Substitutions in a nanobody designed against a Helicobacter DUF2018 protein

The site on this target, a DUF2018 domain-containing protein from an unclassified Helicobacter, posed a problem of mixed chemistry. Its helices and flanking loops placed leucine, isoleucine and methionine among aspartates and glutamates, so a binder had to cover nonpolar surface right beside charges that are costly to take out of water.

Target sequence: MDKIEQNELLDEIIMMLMAALSLAGVKDESMDKALEEYQNIVEEMDDDAIYDYKAVRDIILKLKNTKRELFK

Starting nanobody (VHH) sequence: EVQLQASGGGFVQPGGSLRLSCAASGATLNFSIVGWFRQAPGKEREFVSAIYNIGRVSHYYADSVKGRFTISRDNSKNTVYLQMNSLRAEDTATYYCAWRNYSRGNLGEVYWGQGTQVTVSS

Here is the predicted structure of the unmutated complex.
């Protein structure tokens, strides 16, 4: 029951990503779709690309430019 | 509602291979964790493998299956697979998939599928 049922650190990280998306303008009702589209962009990254806070910021900005309907 | 369908079990000789599937409806693989667990009669359920579809995709395996089992996914079919090679008698169990889904109103809930039987015997 260990690897999938409880992961408090991952929960905190996910809440922080949701908060960042919300602050960037994602509408509350669009949050689930925004997370899906965020993940689509991550999975298109090159295998050797660095995934740091600047990559996350740039993905959110790309989402805002390409999926404007999800934003206020 | 989320529903999970695990399939692909069967009878196989030692050294053989099987591929299990876990297909989801009512939820997506995007931003989720999918795991495989197994339980033999009279034993506790044990972790087998998990795939984390959050951020950089990562894969985890119990020590007992490393090098023999491979977890993978197909987002277009909303399905996770467990390729089981070099099967042994001790791999005999009912295998369950579990799905941990993240959403606006439902952070981190776990959904369980029905089991699929794997029997490894000569």
């Amino acid at each position: 029951m260990d690897k999938i049922e409880q992961n408090e650190l991952l929960d905190e990280i996910i809440m922080m990503l949701m908060a960042a998306l919300s602050l960037a303008g994602v509408k509350d009702e669009s949050m689930d779709k925004a997370l899906e589209e965020y993940q689509n962009i991550v999975e298109e990254m090159d295998d050797d690309a660095i995934y740091d806070y600047k990559a996350v910021r740039d993905i959110i900005l790309k989402l805002k430019n390409t999926k404007r309907e999800l934003f206020k | 509602e989320v529903q999970l369908q695990a399939s692909g079990g069967g009878f196989v000789q030692p050294g053989g291979s099987l591929r299990l599937s876990c297909a989801a409806s009512g939820a997506t693989l995007n931003f989720s964790i999918v795991g495989w667990f197994r339980q033999a009669p009279g034993k506790e359920r044990e972790f087998v493998s998990a795939i984390y579809n959050i951020g950089r995709v990562s894969h985890y395996y119990a020590d007992s299956v490393k090098g023999r089992f491979t977890i993978s996914r197909d987002n277009s079919k909303n399905t996770v697979y467990l390729q089981m090679n070099s099967l042994r008698a001790e791999d005999t169990a009912t295998y369950y998939c579990a799905w941990r889904n993240y959403s606006r109103g439902n952070l981190g809930e776990v959904y369980w599928g029905q089991g699929t039987q794997v029997t490894v015997s000569s």

All structures and outcomes here were computed, and none was confirmed by experiment. Residues were numbered sequentially along each chain, without an antibody numbering scheme. Each trial was built on, and compared with, the best design so far, initially the starting nanobody.

Trial 1. Predicted binding to the target deteriorated after G55H+L107D. In the binder, Gly55 of the CDR2 loop had hydrogen-bonded through its backbone to target Gln39, and Leu107 of CDR3 had rested against target Met15. The variant could not be placed reliably. Crowding at position 55 or a carboxylate beside methionine could each have been responsible.

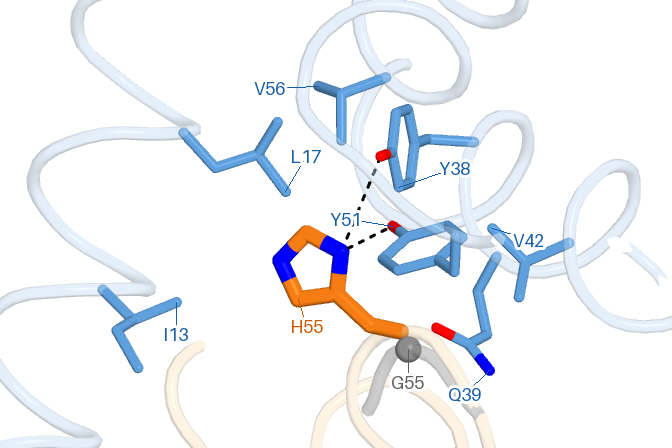
G55H near target Tyr38, Gln39, Val42 and Tyr51, with the old side chain gray, the new one orange and target residues blue. Only one of the repeated predictions is pictured each time, with dashes for its possible hydrogen bonds; only those that persist from model to model count as bonds in the text.

Trial 2. Modelled binding after N30T+I54M was about unchanged, and the pair was not kept. In CDR1, threonine gave up the hydrogen bonds from binder Asn30 to target Asn40 and the Glu36 backbone, but lay against Glu36 and Gln39. In CDR2, methionine retained the contact of binder Ile54 with target Leu10 and lost Ile14. The contacts did not show why these losses were tolerated.

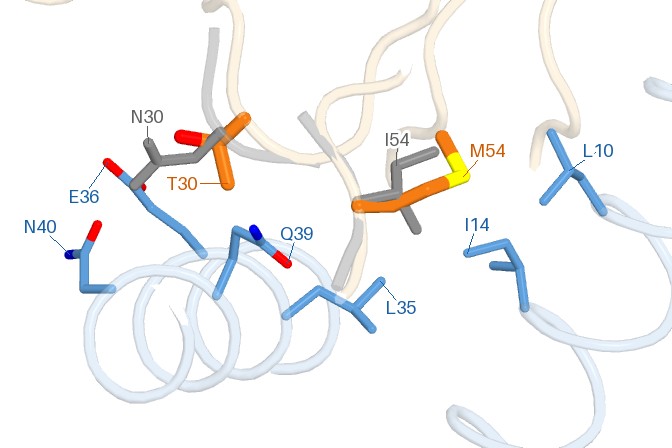
N30T+I54M with target Leu10, Ile14, Glu36, Gln39 and Asn40.

Trial 3. According to the model, G55D likely diminished binding. No dependable binding geometry emerged, leaving the fate of the backbone bond to target Gln39 unknown. Since this substitution stood alone, it suggested that binder position 55 needed the small size or backbone freedom of glycine.

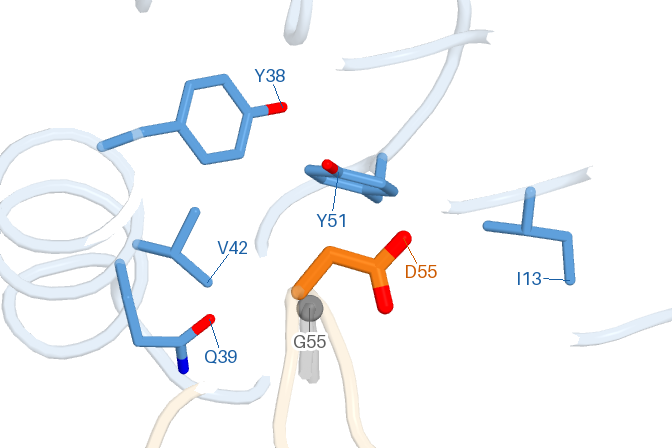
G55D with target Tyr38, Gln39, Val42 and Tyr51.

Trial 4. The binder with R56N was predicted to be a weaker hit than the best design so far. Arg56 of CDR2 had lain along target Met45 and Tyr51 and hydrogen-bonded to the backbone of Asp46 and Ala49. The variant's placement was uncertain, but asparagine was probably too short to span this target loop in the same way.

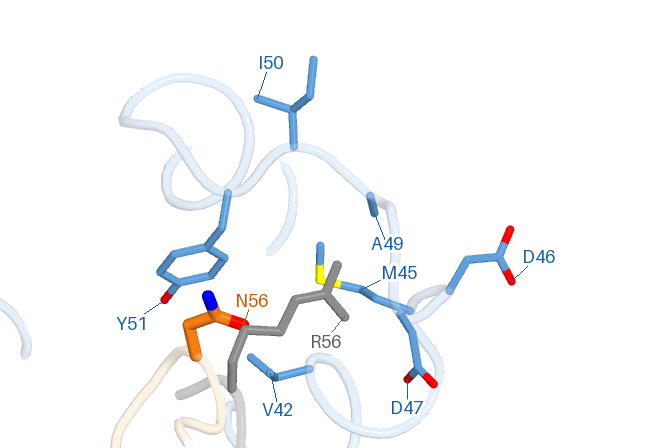
R56N with target Met45, Asp46, Ala49 and Tyr51.

Trial 5. Incorporating Y52D+L107F was expected to reduce affinity. Binder Tyr52, in CDR2, had covered target Leu10, and binder Leu107 had met target Met15. With no trustworthy complex for the variant, the cause stayed open, although putting a charged aspartate beside leucine, on an already acidic target, was a plausible cost.

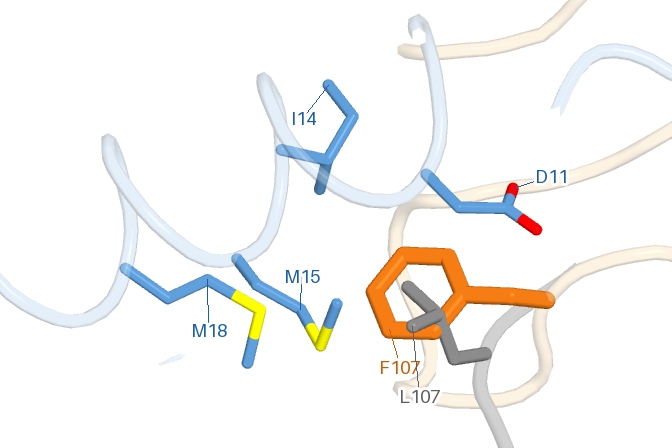
L107F with target Asp11, Ile14, Met15 and Met18.

Trial 6. Grafting R100M+Y102L onto the best design so far loosened its predicted grip. In CDR3, Arg100 had formed a salt bridge with target Asp11 and held Ile4 by side-chain contact and a hydrogen bond to its backbone. Binder Tyr102 had also bonded to target Asp11 while lying against Leu10 and Ile14. The variant found no well-defined orientation, perhaps because neither new side chain could donate a hydrogen bond to that carboxylate.

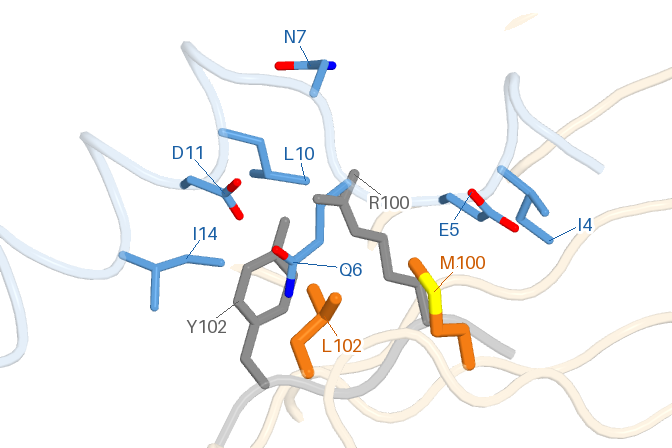
R100M+Y102L with target Ile4, Leu10, Asp11 and Ile14.

Trial 7. Computed binding deteriorated after R100P+S103A, and the variant's position on the target was unresolved. Within CDR3, Ser103 had only grazed target Met18 and Asp32. The likelier culprit was therefore proline, which removed the side chain that paired with target Asp11 and would also constrain the binder's backbone.

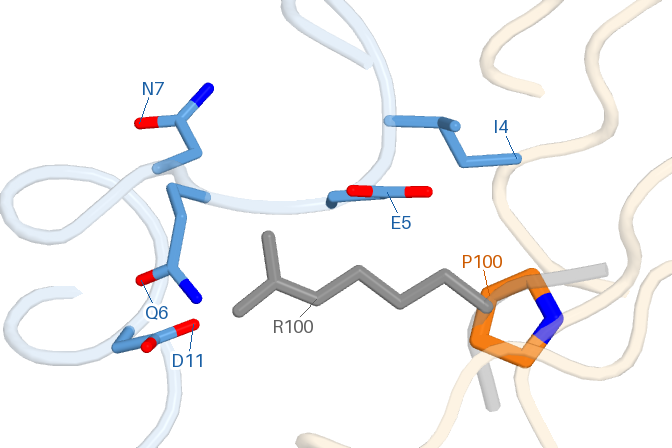
R100P, laid onto the earlier design's pose, with target Ile4, Asn7 and Asp11.

Trial 8. Binding after Y52L+G55N was tentatively predicted to be reduced. The model gave no reliable view of whether these CDR2 positions still reached target Leu10 and Gln39, respectively. The result fitted a preference for glycine at binder position 55, even over a neutral residue, but the leucine could also have contributed.

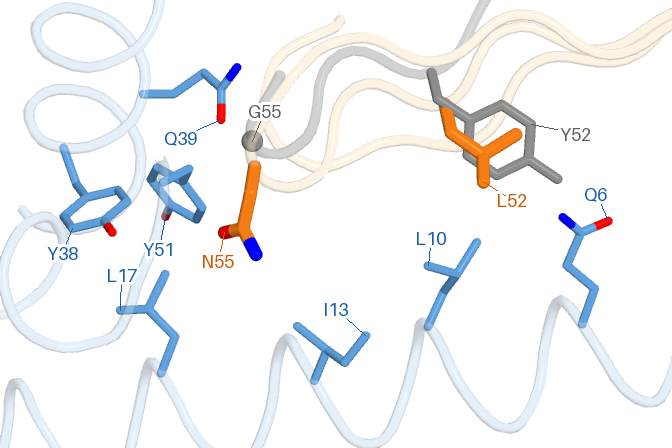
Y52L+G55N with target Leu10, Ile13, Gln39 and Tyr51.

Trial 9. By the model's account, T28S+G55S likely diminished binding, again without a credible arrangement of the complex. Thr28 of CDR1 had merely brushed target Glu36, whereas binder Gly55 had bonded to target Gln39. Even serine may thus have been too much at position 55, though its effect was not isolated.

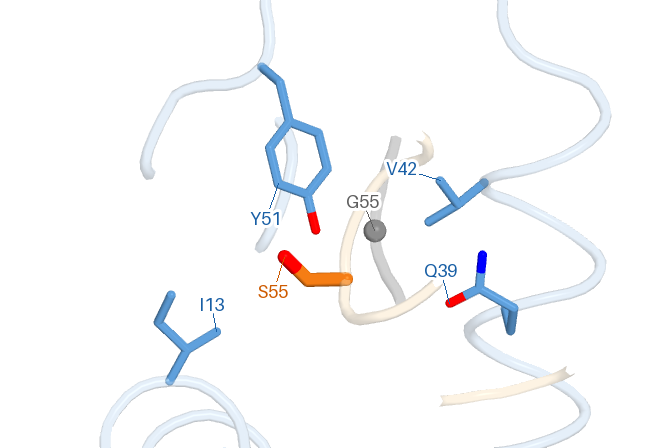
G55S with target Ile13, Gln39, Val42 and Tyr51.

Trial 10. The binder with G105S was a stronger predicted hit and became the best design so far. Neither glycine nor serine at this CDR3 position made lasting contact with the target, but binder Tyr52 gained a hydrogen bond to target Asn7. The benefit was presumably indirect, perhaps because serine limited the loop's flexibility.

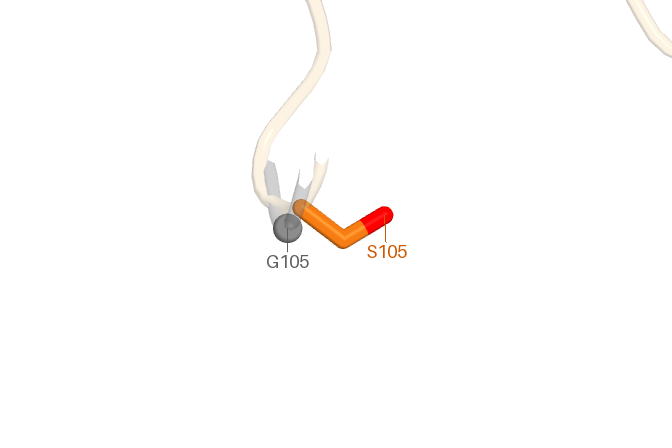
G105S, with no target residue close enough to be drawn.

Trial 11. Incorporating L29S+R104Y was expected to boost affinity, and both were carried forward. In CDR3, Tyr104 kept the arginine's contact with target Met31 and its backbone hydrogen bond to Asp32, and also lay against Asp28, possibly helped by its broad ring. Ser29 of CDR1 skimmed target Glu36, where leucine had made no consistent contact. Binder Asn53 and framework Asn75 gained hydrogen bonds to target Glu43, while binder Arg73 lost its salt bridge there and Tyr102 its packing against target Asp11. Neither substitution could be credited alone.

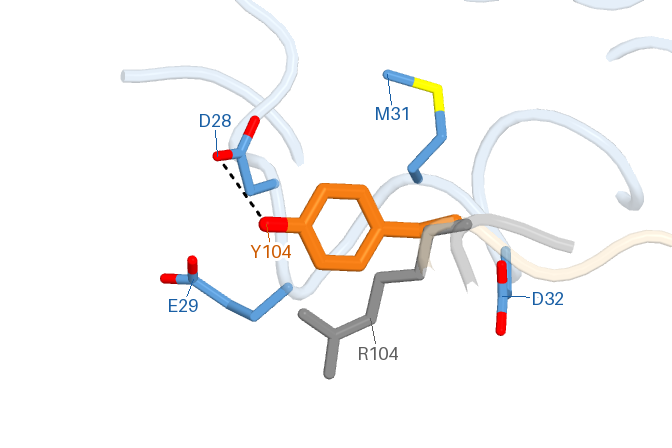
R104Y with target Asp28, Glu29, Met31 and Asp32.

Trial 12. Grafting F31T+I33L onto the best design so far greatly loosened its modelled grip. Phe31 of CDR1 had nestled among target Ile14, Leu17, Leu35 and Gln39, of which threonine reached only Leu35. At binder position 33, leucine lost isoleucine's contact with target Ile4 and only grazed Lys3 and Asn7. A new contact between binder Asn30 and target Gln39 did not offset what was probably a severe loss of nonpolar burial.

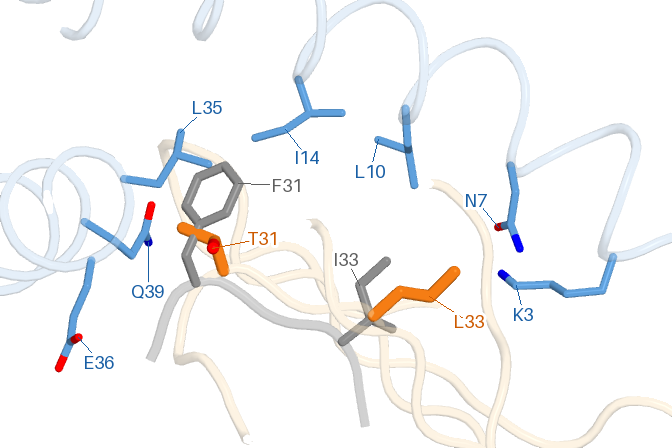
F31T+I33L with target Lys3, Asn7, Ile14, Leu35 and Gln39.

Trial 13. Predicted binding deteriorated after S29Y+F31Y. In CDR1, Tyr29 made only glancing contact with target Asp32 and Glu36, and Tyr31 met the same target residues as phenylalanine had. The contacts did not explain the decline, although burying a hydroxyl among nonpolar side chains was one possible cost.

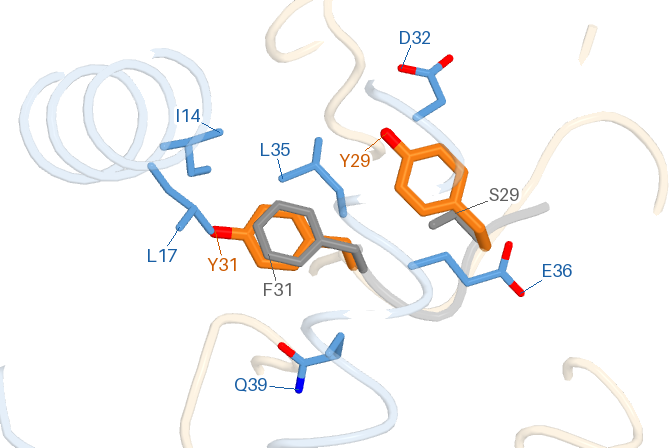
S29Y+F31Y with target Ile14, Leu17, Asp32, Leu35 and Glu36.

Trial 14. Computed binding after N30D appeared reduced. Binder Asp30 still lay against target Glu36, but now brought a negative charge close to it and lacked asparagine's hydrogen bond to target Asn40. Because threonine had lost that bond in trial 2 without evident penalty, albeit alongside another substitution, repulsion was the better explanation.

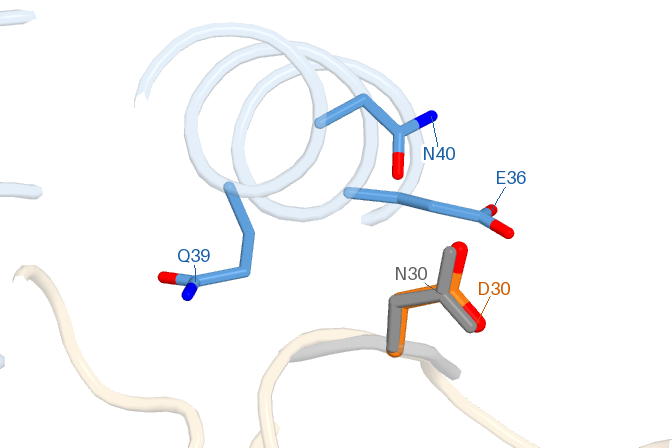
N30D with target Glu36, Gln39 and Asn40.

Trial 15. The model indicated that Y104D likely diminished binding. Binder Asp104 preserved the contact with target Met31 and the backbone bond to Asp32, but no longer covered Asp28 and placed its carboxylate near that of Asp32. Lost surface and like-charge repulsion probably both counted against it.

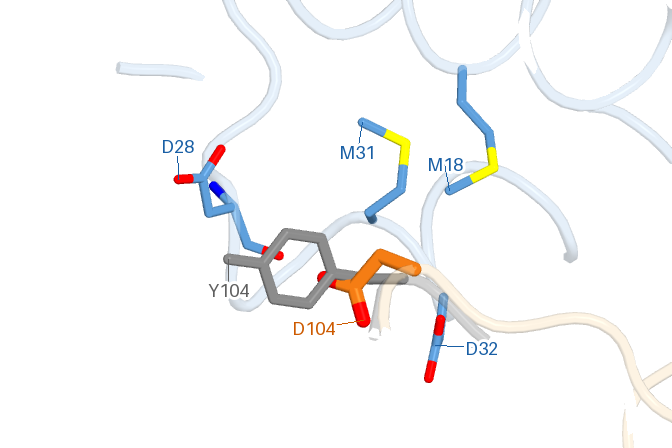
Y104D with target Met18, Asp28, Met31 and Asp32.

Trial 16. The binder with R56K+R100F was a weaker predicted hit than the best design so far. Binder Lys56 still touched target Tyr51 and bonded to the Ala49 backbone, but exchanged the Asp46 backbone for that of Asp47 and lost Met45. Binder Phe100 made no persistent contact, forfeiting arginine's hold on target Ile4 and Asp11. Framework Phe37 also left target Ile4, and binder Tyr102 lost its hydrogen bond to target Asp11. This wider disruption pointed to position 100, without clearing the lysine.

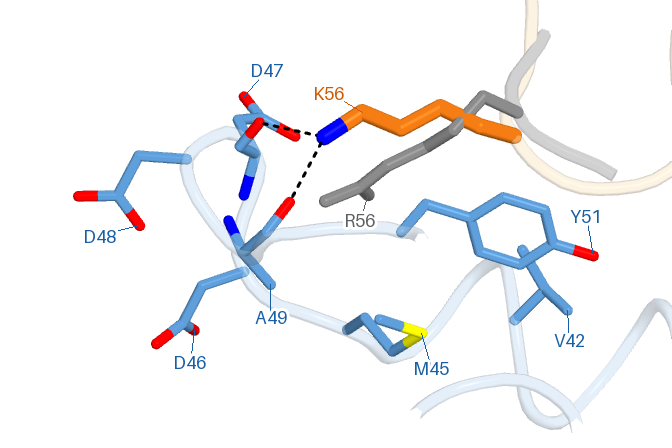
R56K with target Met45, Asp46, Asp47, Ala49 and Tyr51.

Trial 17. Incorporating G55R was expected to reduce affinity sharply. Binder Arg55 reached target Tyr51 but lost the backbone bond to Gln39, and nearby contacts rearranged. Binder Asn53 switched from target Glu43 to Gln39, binder Arg56 traded its bond to the target Ala49 backbone for a salt bridge with Asp47, and binder Asn30 released target Asn40. With both charges disfavored at position 55, size or backbone shape seemed the likely constraint.

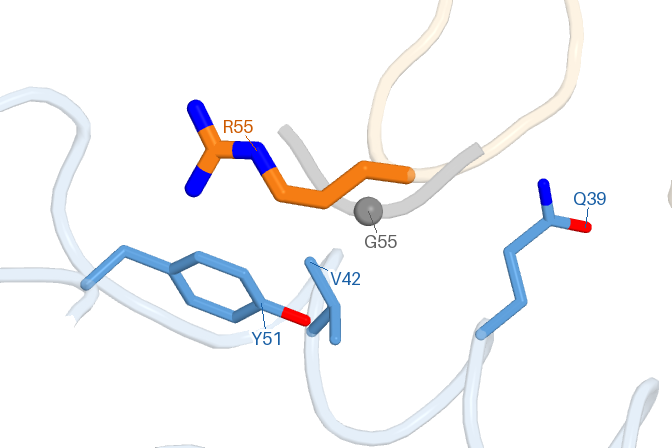
G55R with target Gln39, Val42 and Tyr51.

Trial 18. Grafting Y52Q+L107F onto the best design so far improved its predicted grip, and both were kept. Binder Leu107 had touched target Met15 and Met18, and phenylalanine extended that coverage to Asp11 and Ile14. Binder Gln52 retained only a light touch on target Leu10, while binder Asn30 gained contact with target Gln39. The larger side chain at 107 plausibly helped, though it was never tested alone. Its poor showing with Y52D in trial 5 suggested that aspartate had been the liability, but the surrounding design had also changed.

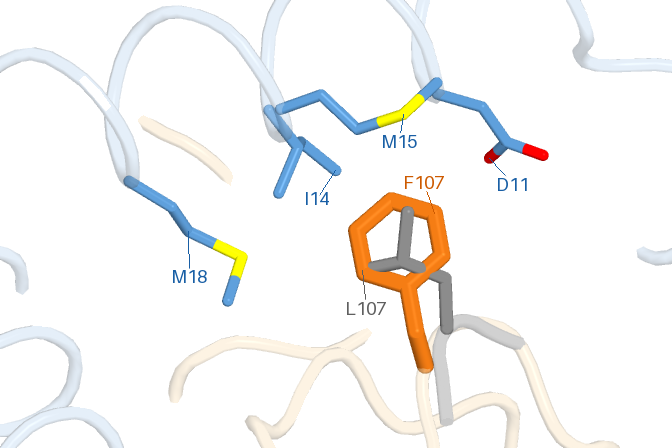
L107F with target Asp11, Ile14, Met15 and Met18.

The best design overall carried L29S+Y52Q+R104Y+G105S+L107F. It was predicted to bind far better than the starting nanobody, and its interface was modelled with confidence.

Final sequence: EVQLQASGGGFVQPGGSLRLSCAASGATSNFSIVGWFRQAPGKEREFVSAIQNIGRVSHYYADSVKGRFTISRDNSKNTVYLQMNSLRAEDTATYYCAWRNYSYSNFGEVYWGQGTQVTVSS

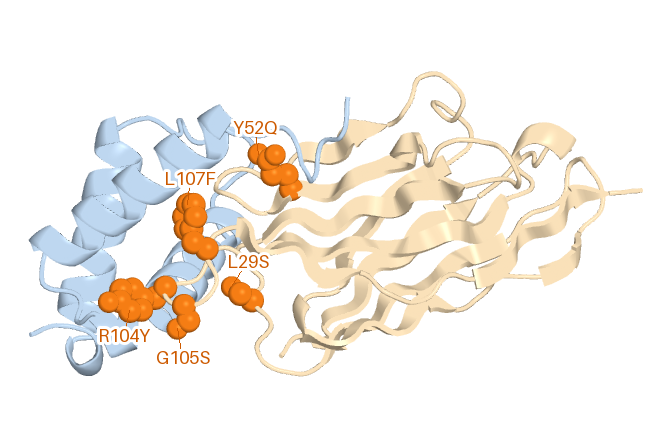
The whole final complex, with the target pale blue, the binder pale orange and the side chains that differ from the start as orange spheres.

The predictions favored a binder that laid aromatic rings over the target's nonpolar helical surface: Phe31 against target Ile14, Leu17 and Leu35, Phe107 against target Ile14, Met15 and Met18, and Tyr104 against target Met31 and neighboring Asp28. Around these, they favored hydrogen-bond donors. Binder Arg100 and Tyr102 engaged target Asp11, binder Asn53 and Asn75 engaged target Glu43, and the long side chain of binder Arg56 reached the target backbone at Asp46 and Ala49. Two further preferences seemed to concern the binder's loop shape, namely glycine at 55, whose backbone bonded to target Gln39, and serine at 105. Binder position 52 did not need a ring, at least with glutamine there and phenylalanine at 107.

The predictions disfavored aspartate at binder positions 30 and 104, where it faced target carboxylates, and shortening binder Arg56 to asparagine. Every variant that replaced binder Gly55, Phe31 or Arg100 also fared worse, although the last two were changed only alongside other substitutions.